Nanobody designs against a RuvB winged helix domain

The nanobody covers a patch of helices and an adjoining loop on its target, a RuvB C-terminal winged helix domain-containing protein. This surface mixes nonpolar side chains, charged groups and exposed backbone.

Target sequence: MDRHGFDSLDRRLLATLVENFAGGPVGLDSLATAIGEERDTIEDVIEPYLIQQGYLMRTPRGRTATPKTWDYLGLRAPADRTQRGIFESE

Starting nanobody: EVQLVESGGGLVQPGGSLRLSCAASGFTLSSYAMSWVRQAPGKGLEWIGRILIVGIAFYNPSLQSLVTISRDNSKNTLYLQMNSLRAEDTATYYCARAVYGRGDFDYWGQGTTVTVSS

This is the structural model for those sequences.
């Protein structure tokens, strides 16, 4: 458990959501596949606490990270000086 | 004033290994996600990977078997370990302070040059 009461699986879910899915929205099936966990484990065991603590939202389009998640991971919102389009990923 | 200074570049033979350092000043390294990017001669910037403050790192899939990002919070220093280097790994390597977008950053260093050649 870290200072937020998150275990390694909580941290892995949040990190994967941000890194592999750009913070969402992402469907439960895609998230479960990326983490290597069963859908029911994510939905019934992992997500409730993250949602209660304000790190994750279930929306009609899927799961979305909140600003608290980005802060928790040490990522900052872009500012005017931000470099963009560095490796042309689109 | 935020400052990032890369070092440890140089000439290395193919198949060799090298560890680059990035000394941070003006901010606490352990409070920010940090990235490594590189630019080969005549090419665009290529994202290598980044490390989140929780200690989990993510890498460009084409490089993940060759690179490891770590940091030493007591020295406020970020590291890039590179193994099995090839001629195509010749580039200027930059450390950068990450923002939301994977390839995006708000501060970066002057870079350190790695040349892989026999």
């Amino acid at each position: 458990m870290d200072r937020h009461g998150f275990d390694s699986l909580d941290r892995r879910l949040l990190a994967t959501l941000v890194e592999n899915f750009a913070g969402g929205p992402v469907g439960l099936d895609s998230l479960a596949t990326a983490i290597g966990e069963e859908r029911d484990t994510i939905e019934d065991v992992i997500e409730p606490y993250l949602i209660q603590q304000g790190y994750l939202m279930r929306t009609p389009r899927g799961r979305t990270a909140t600003p608290k998640t980005w802060d928790y991971l040490g990522l900052r919102a872009p500012a005017d000086r931000t470099q963009r389009g560095i490796f042309e990923s689109e | 004033e935020v400052q990032l200074v890369e070092s440890g570049g140089g000439l290395v033979q193919p198949g060799g290994s090298l560890r680059l350092s990035c000394a941070a000043s003006g901010f606490t390294l352990s409070s920010y996600a940090m990235s490594w990017v590189r630019q080969a001669p005549g090419k665009g910037l290529e994202w290598i990977g980044r490390i989140l403050i929780v200690g989990i790192a993510f890498y460009n899939p084409s490089l993940q078997s060759l690179v490891t990002i770590s940091r030493d919070n007591s020295k406020n220093t970020l590291y890039l370990q590179m193994n099995s280097l090839r001629a195509e790994d010749t580039a200027t390597y930059y450390c950068a302070r990450a923002v939301y977008g994977r390839g995006d950053f708000d501060y970066w260093g002057q870079g350190t040059t790695v040349t892989v050649s026999s």

All structures and binding outcomes here come from computation, and none has been measured. Residues are numbered sequentially along each chain, without an antibody numbering scheme. Every replacement is made in the binder, and each design is built from the running best and compared with it.

Q: How does the starting design respond to F58Y in CDR2 and Y107L in CDR3?

A: It becomes a far poorer predicted binder. F58 lies against target A15 and E19, and Y107 against target R81. The variant cannot be placed reliably, so its contacts cannot show which replacement is responsible.

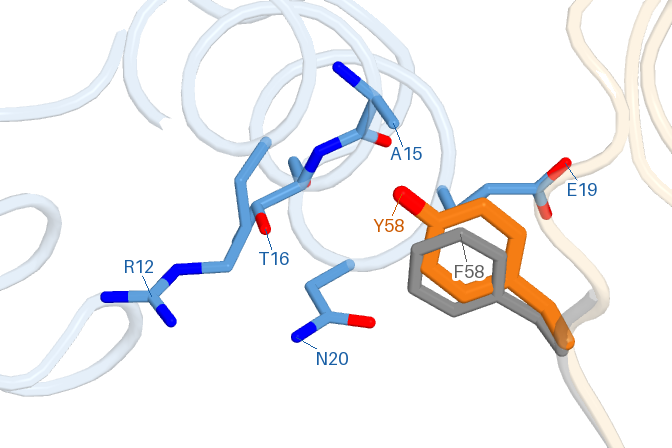
F58Y laid onto the earlier pose near target A15 and E19, with the old side chain gray, the new one orange and target residues blue. In every panel, a dashed line is a polar contact in that particular model; the discussion ignores those that don't recur across predictions.

Q: What follows from A33L in CDR1 with I56Q in CDR2?

A: The design ranks far lower, and its binding arrangement is uncertain. A33 forms a backbone hydrogen bond with target G74 and touches target L75, while I56 meets target R11. Leucine may crowd that close approach, or glutamine may give up nonpolar packing.

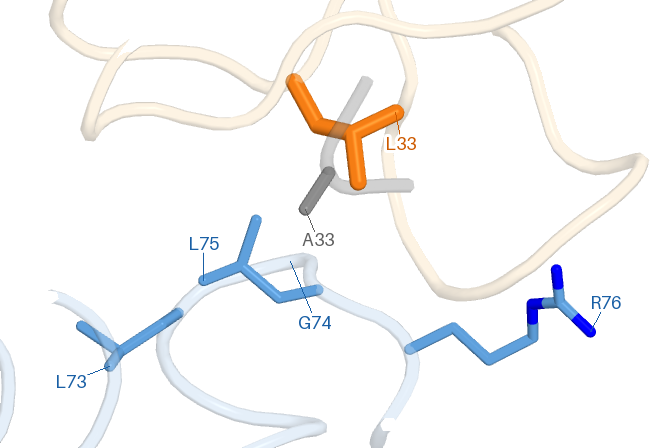
A33L beside target G74 and L75.

Q: Where does Y32W in CDR1 with L52N in CDR2 rank?

A: Far lower, with no dependable pose. Y32 rests on target R76, and L52 sits among target A15, E19, L73 and L75. Polar asparagine plausibly suits that largely nonpolar patch badly, although the bulkier tryptophan could also contribute.

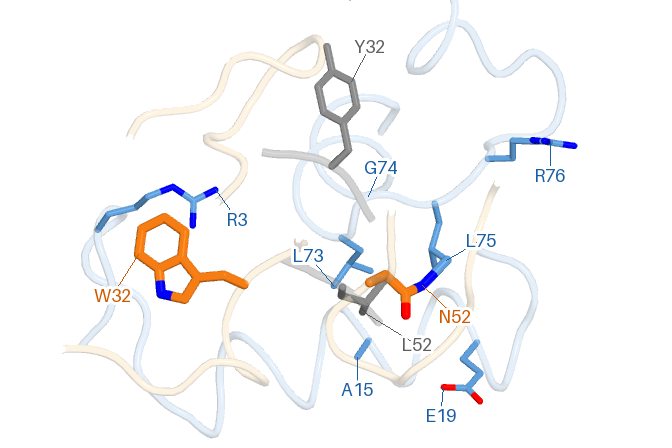
L52N and Y32W near target A15, E19, L73, L75 and R76.

Q: What does I53A in CDR2 do alone?

A: The design is expected to be a stronger binder and becomes the running best. I53 touches target Y72, L73 and G74. Alanine packs only against L73 but preserves the backbone hydrogen bond to it. This suggests that the backbone does the useful work here, and that a small side chain lets it settle more comfortably.

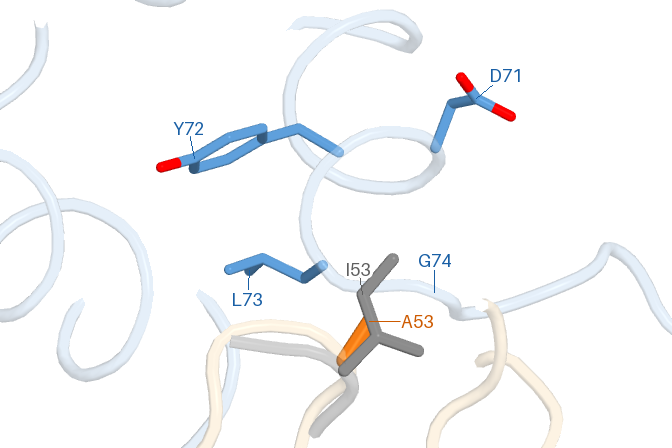
I53A beside target Y72, L73 and G74.

Q: With A53 carried forward, how do A33S and the CDR3 replacement R97W fare?

A: They give a much poorer predicted binder whose placement is unresolved. Serine adds a hydroxyl where A33 meets target G74 and L75. R97 has no consistent target contact, so any harm from tryptophan might come through the shape of CDR3.

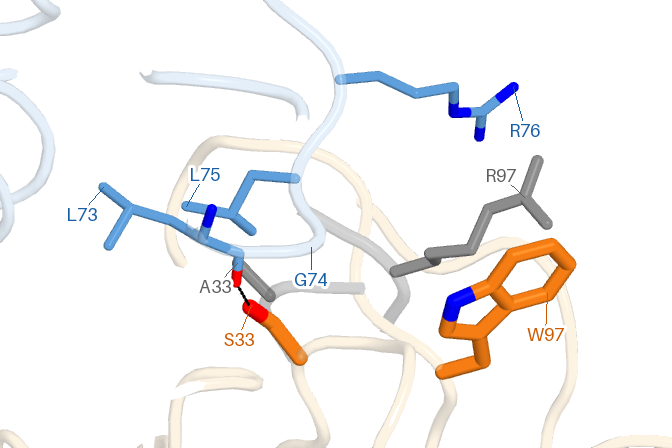
A33S and R97W with target L73 through R76.

Q: What happens with V54Y in CDR2 and D104I in CDR3?

A: The design ranks far lower. V54 nestles against target R11, Y72 and L73, whereas tyrosine trades L73 for target D2. Isoleucine lies along target Q83 to G85 but lacks the hydrogen bond from D104 to the G85 backbone. Elsewhere, binder L52 leaves target L75 and binder L45 gains target F87. Either replacement could explain the drop.

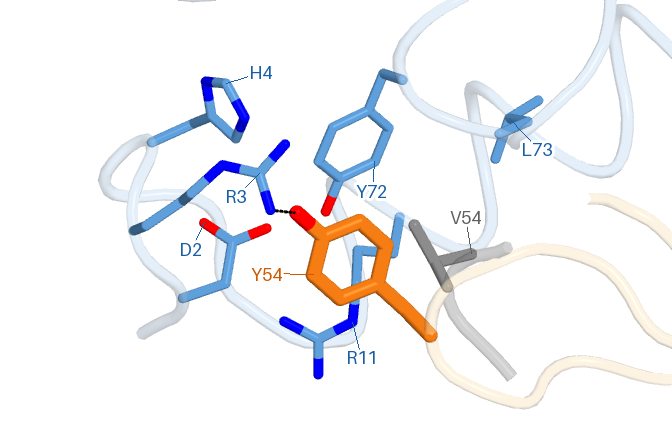
V54Y near target D2, R11, Y72 and L73.

Q: How does A33L fare alongside G101H in CDR3?

A: A much weaker binder is expected, and no trustworthy pose emerges. G101 has no regular target partner, though its flexibility may shape the loop. A second drop with L33 fits crowding near target G74 and L75, but neither design tests leucine alone.

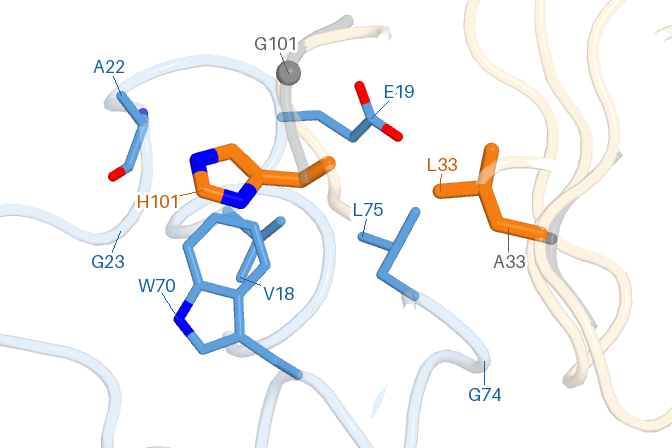
G101H and A33L laid onto the earlier pose near target E19, W70, G74 and L75.

Q: What comes of pairing A33S with R50Y in CDR2?

A: This design ranks far lower. S33 retains alanine's contacts. Y50 hydrogen bonds to target E19, but loses arginine's salt bridge to it and the packing on target L75. New contacts elsewhere, with target F87 and R76, do not compensate. The missing positive charge is a likely cause, though serine may share the blame.

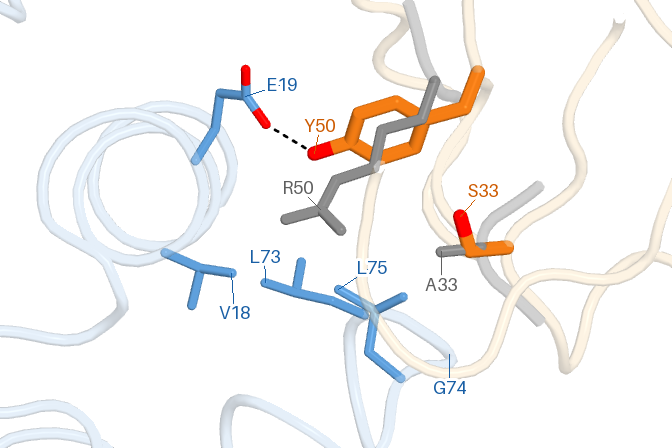
A33S and R50Y near target E19, G74 and L75.

Q: What is the effect of R102F in CDR3?

A: The result is a poorer predicted binder. Both side chains touch target F87, but only arginine forms a salt bridge with target E19 and a hydrogen bond to its backbone. A nonpolar ring can supply neither, which probably explains the decline.

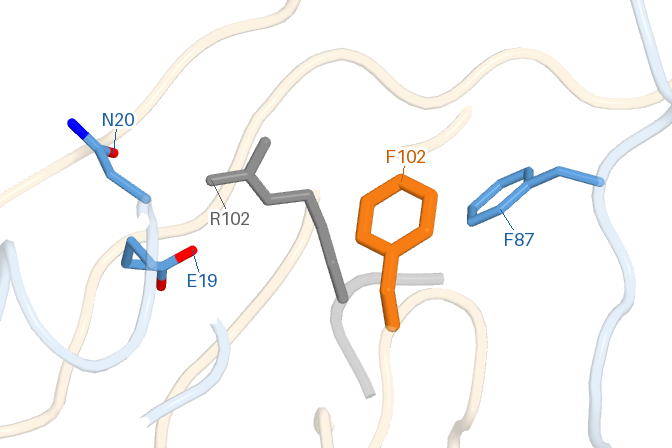
R102F with target E19, N20 and F87.

Q: How do Y32H in CDR1 and G103E in CDR3 compare with the running best?

A: The design ranks higher, and both replacements carry forward. Histidine gives up tyrosine's packing on target R76 and only grazes target G74. G103 brushes target F87, while glutamate finds no lasting partner. The pose shifts, with binder V99 gaining a backbone hydrogen bond to target R76 and binder L52 leaving target L75. That bond may help, but neither replacement can be credited separately.

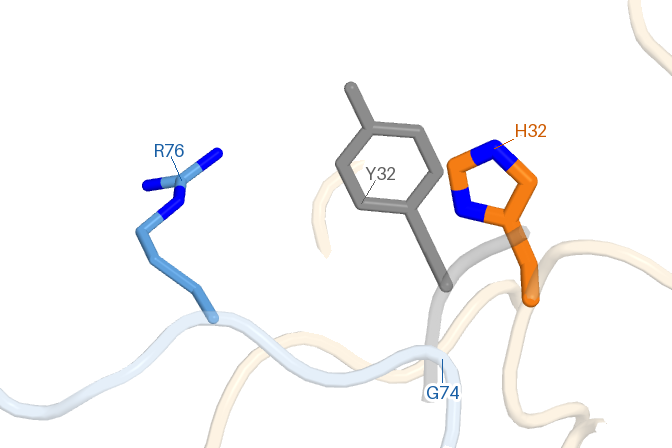
Y32H near target G74 and R76.

Q: Where does V54I in CDR2 leave the ranking?

A: About where it stands, so the running best keeps valine. Isoleucine meets the same target residues, R11, Y72 and L73. The site apparently accepts a slightly larger branched side chain without rewarding it.

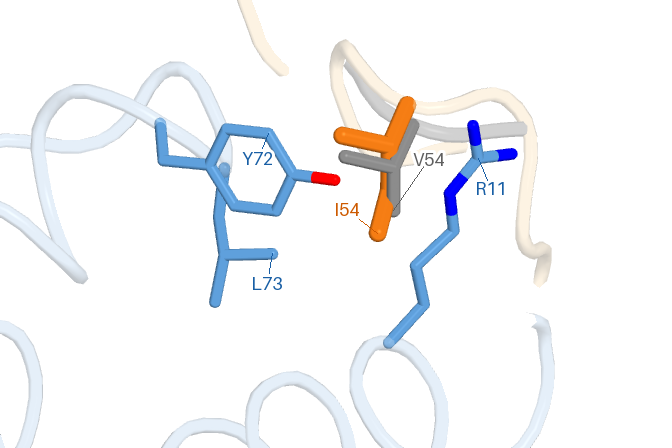
V54I beside target R11, Y72 and L73.

Q: What about S31G in CDR1 with A98N in CDR3?

A: Predicted binding is essentially unchanged, and neither is kept. Before and after, position 31 only skims target G74, and position 98 skims target G74 and L75. Such marginal contact may explain the tolerance.

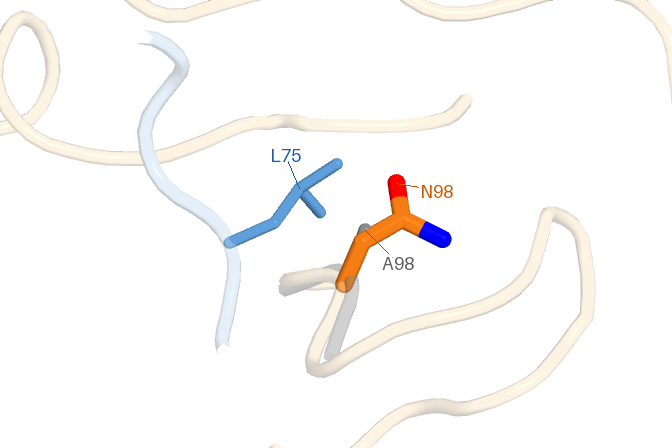
A98N near target L75.

Q: How does F58N in CDR2 perform?

A: This design is expected to be a weaker binder. Phenylalanine covers target A15 and E19, while asparagine reaches only E19. Although binder L52 picks up contact with target E19, that seems insufficient to replace the ring's broad cover of the helix.

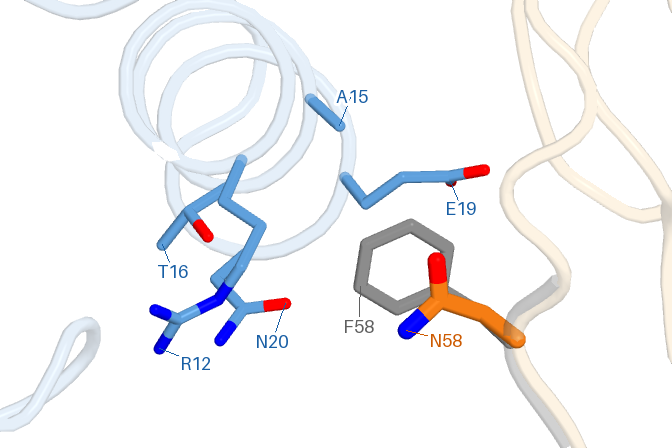
F58N near target A15, T16 and E19.

Q: What does I56K in CDR2 bring?

A: It ranks far lower. Isoleucine fits against target R11, R12 and A15, but lysine retains just a glancing contact with A15. The likely cost is lost packing, compounded by placing a positive charge near the target's arginines.

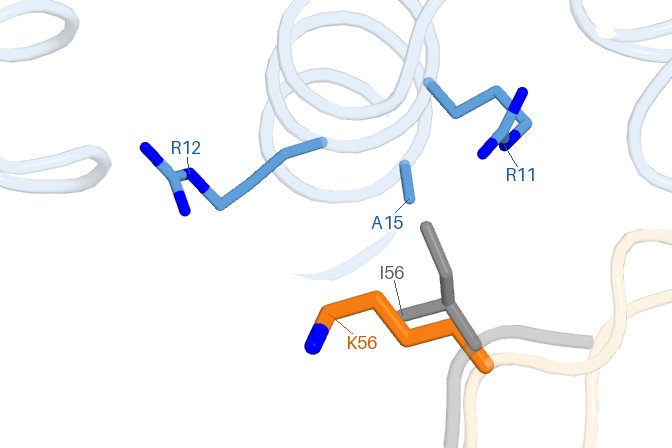
I56K with target R11, R12 and A15.

Q: How does V54F in CDR2 compare?

A: It makes a far poorer predicted binder. Phenylalanine keeps target R11 and Y72 but loses L73, as tyrosine does. Since valine and isoleucine both reach target L73, shape appears to matter more here than nonpolar character alone.

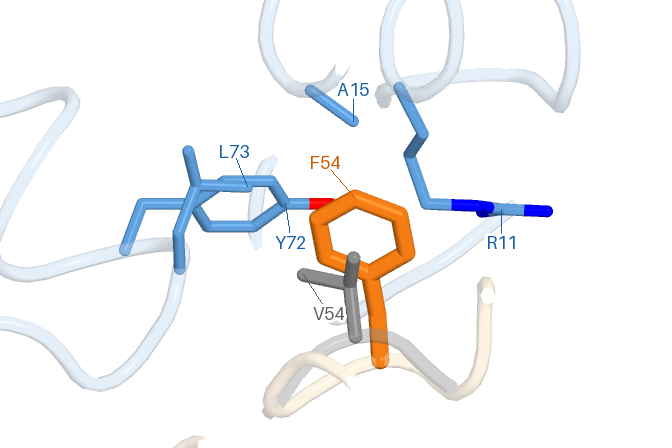
V54F near target R11, Y72 and L73.

Q: What results from H32Y in CDR1 with V99I in CDR3?

A: The design ranks about level, and the running best stands. The restored tyrosine, like histidine, only grazes target G74. Isoleucine preserves valine's packing and backbone hydrogen bond with target R76. This hints that histidine itself is not essential in the current pose.

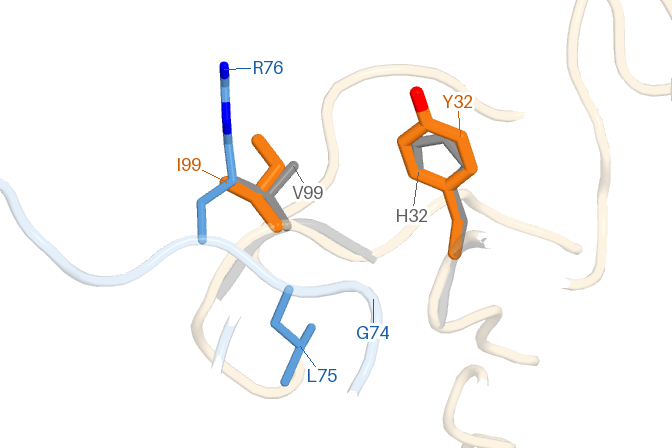
V99I and H32Y with target G74, L75 and R76.

Q: How do Y100S and E103G, both in CDR3, fare?

A: The design is a better predicted binder and becomes the running best. Y100 touches target W70 and P78, while serine keeps only W70. Neither residue at binder position 103 holds a steady contact, and binder R50 gains packing on target E19. A less bulky loop might seat more easily, but the contacts do not establish which replacement helps.

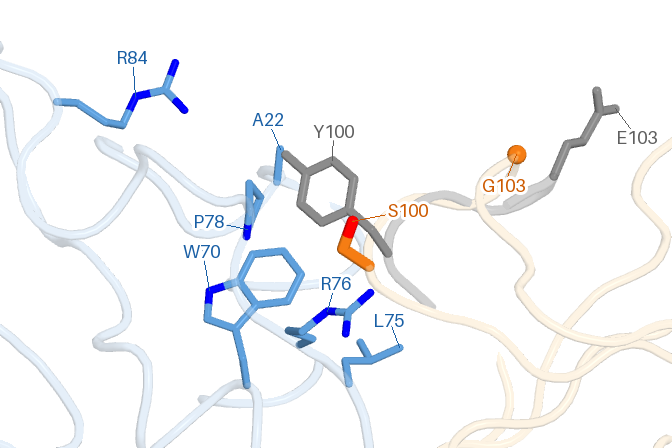
Y100S and E103G near target W70, R76 and P78.

That design is the overall best and ranks far higher than the start. It carries Y32H, I53A and Y100S, with position 103 back at glycine.

Final sequence: EVQLVESGGGLVQPGGSLRLSCAASGFTLSSHAMSWVRQAPGKGLEWIGRILAVGIAFYNPSLQSLVTISRDNSKNTLYLQMNSLRAEDTATYYCARAVSGRGDFDYWGQGTTVTVSS

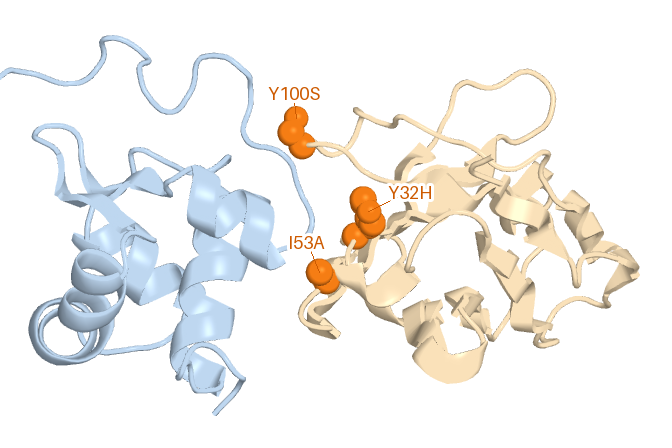
The whole final complex, with the target pale blue, the binder pale orange and side chains that differ from the start as orange spheres.

The predictions favor a binder that pairs its backbone with target L73, G74 and R76, through positions 53, 33 and 99 respectively. Alanine is preferred to isoleucine at 53, and valine or isoleucine appears acceptable at 99. Alanine is the safest choice at 33, and serine suits 100 beside target W70, although both conclusions rest on paired replacements.

Against the target helices, the predictions favor nonpolar cover from binder L52, V54, I56 and F58 around target R11, A15 and L73, with binder R50 and R102 forming salt bridges to target E19. They argue against aromatic rings at 54, lysine at 56, asparagine at 58, and trading either of those binder arginines for an uncharged ring.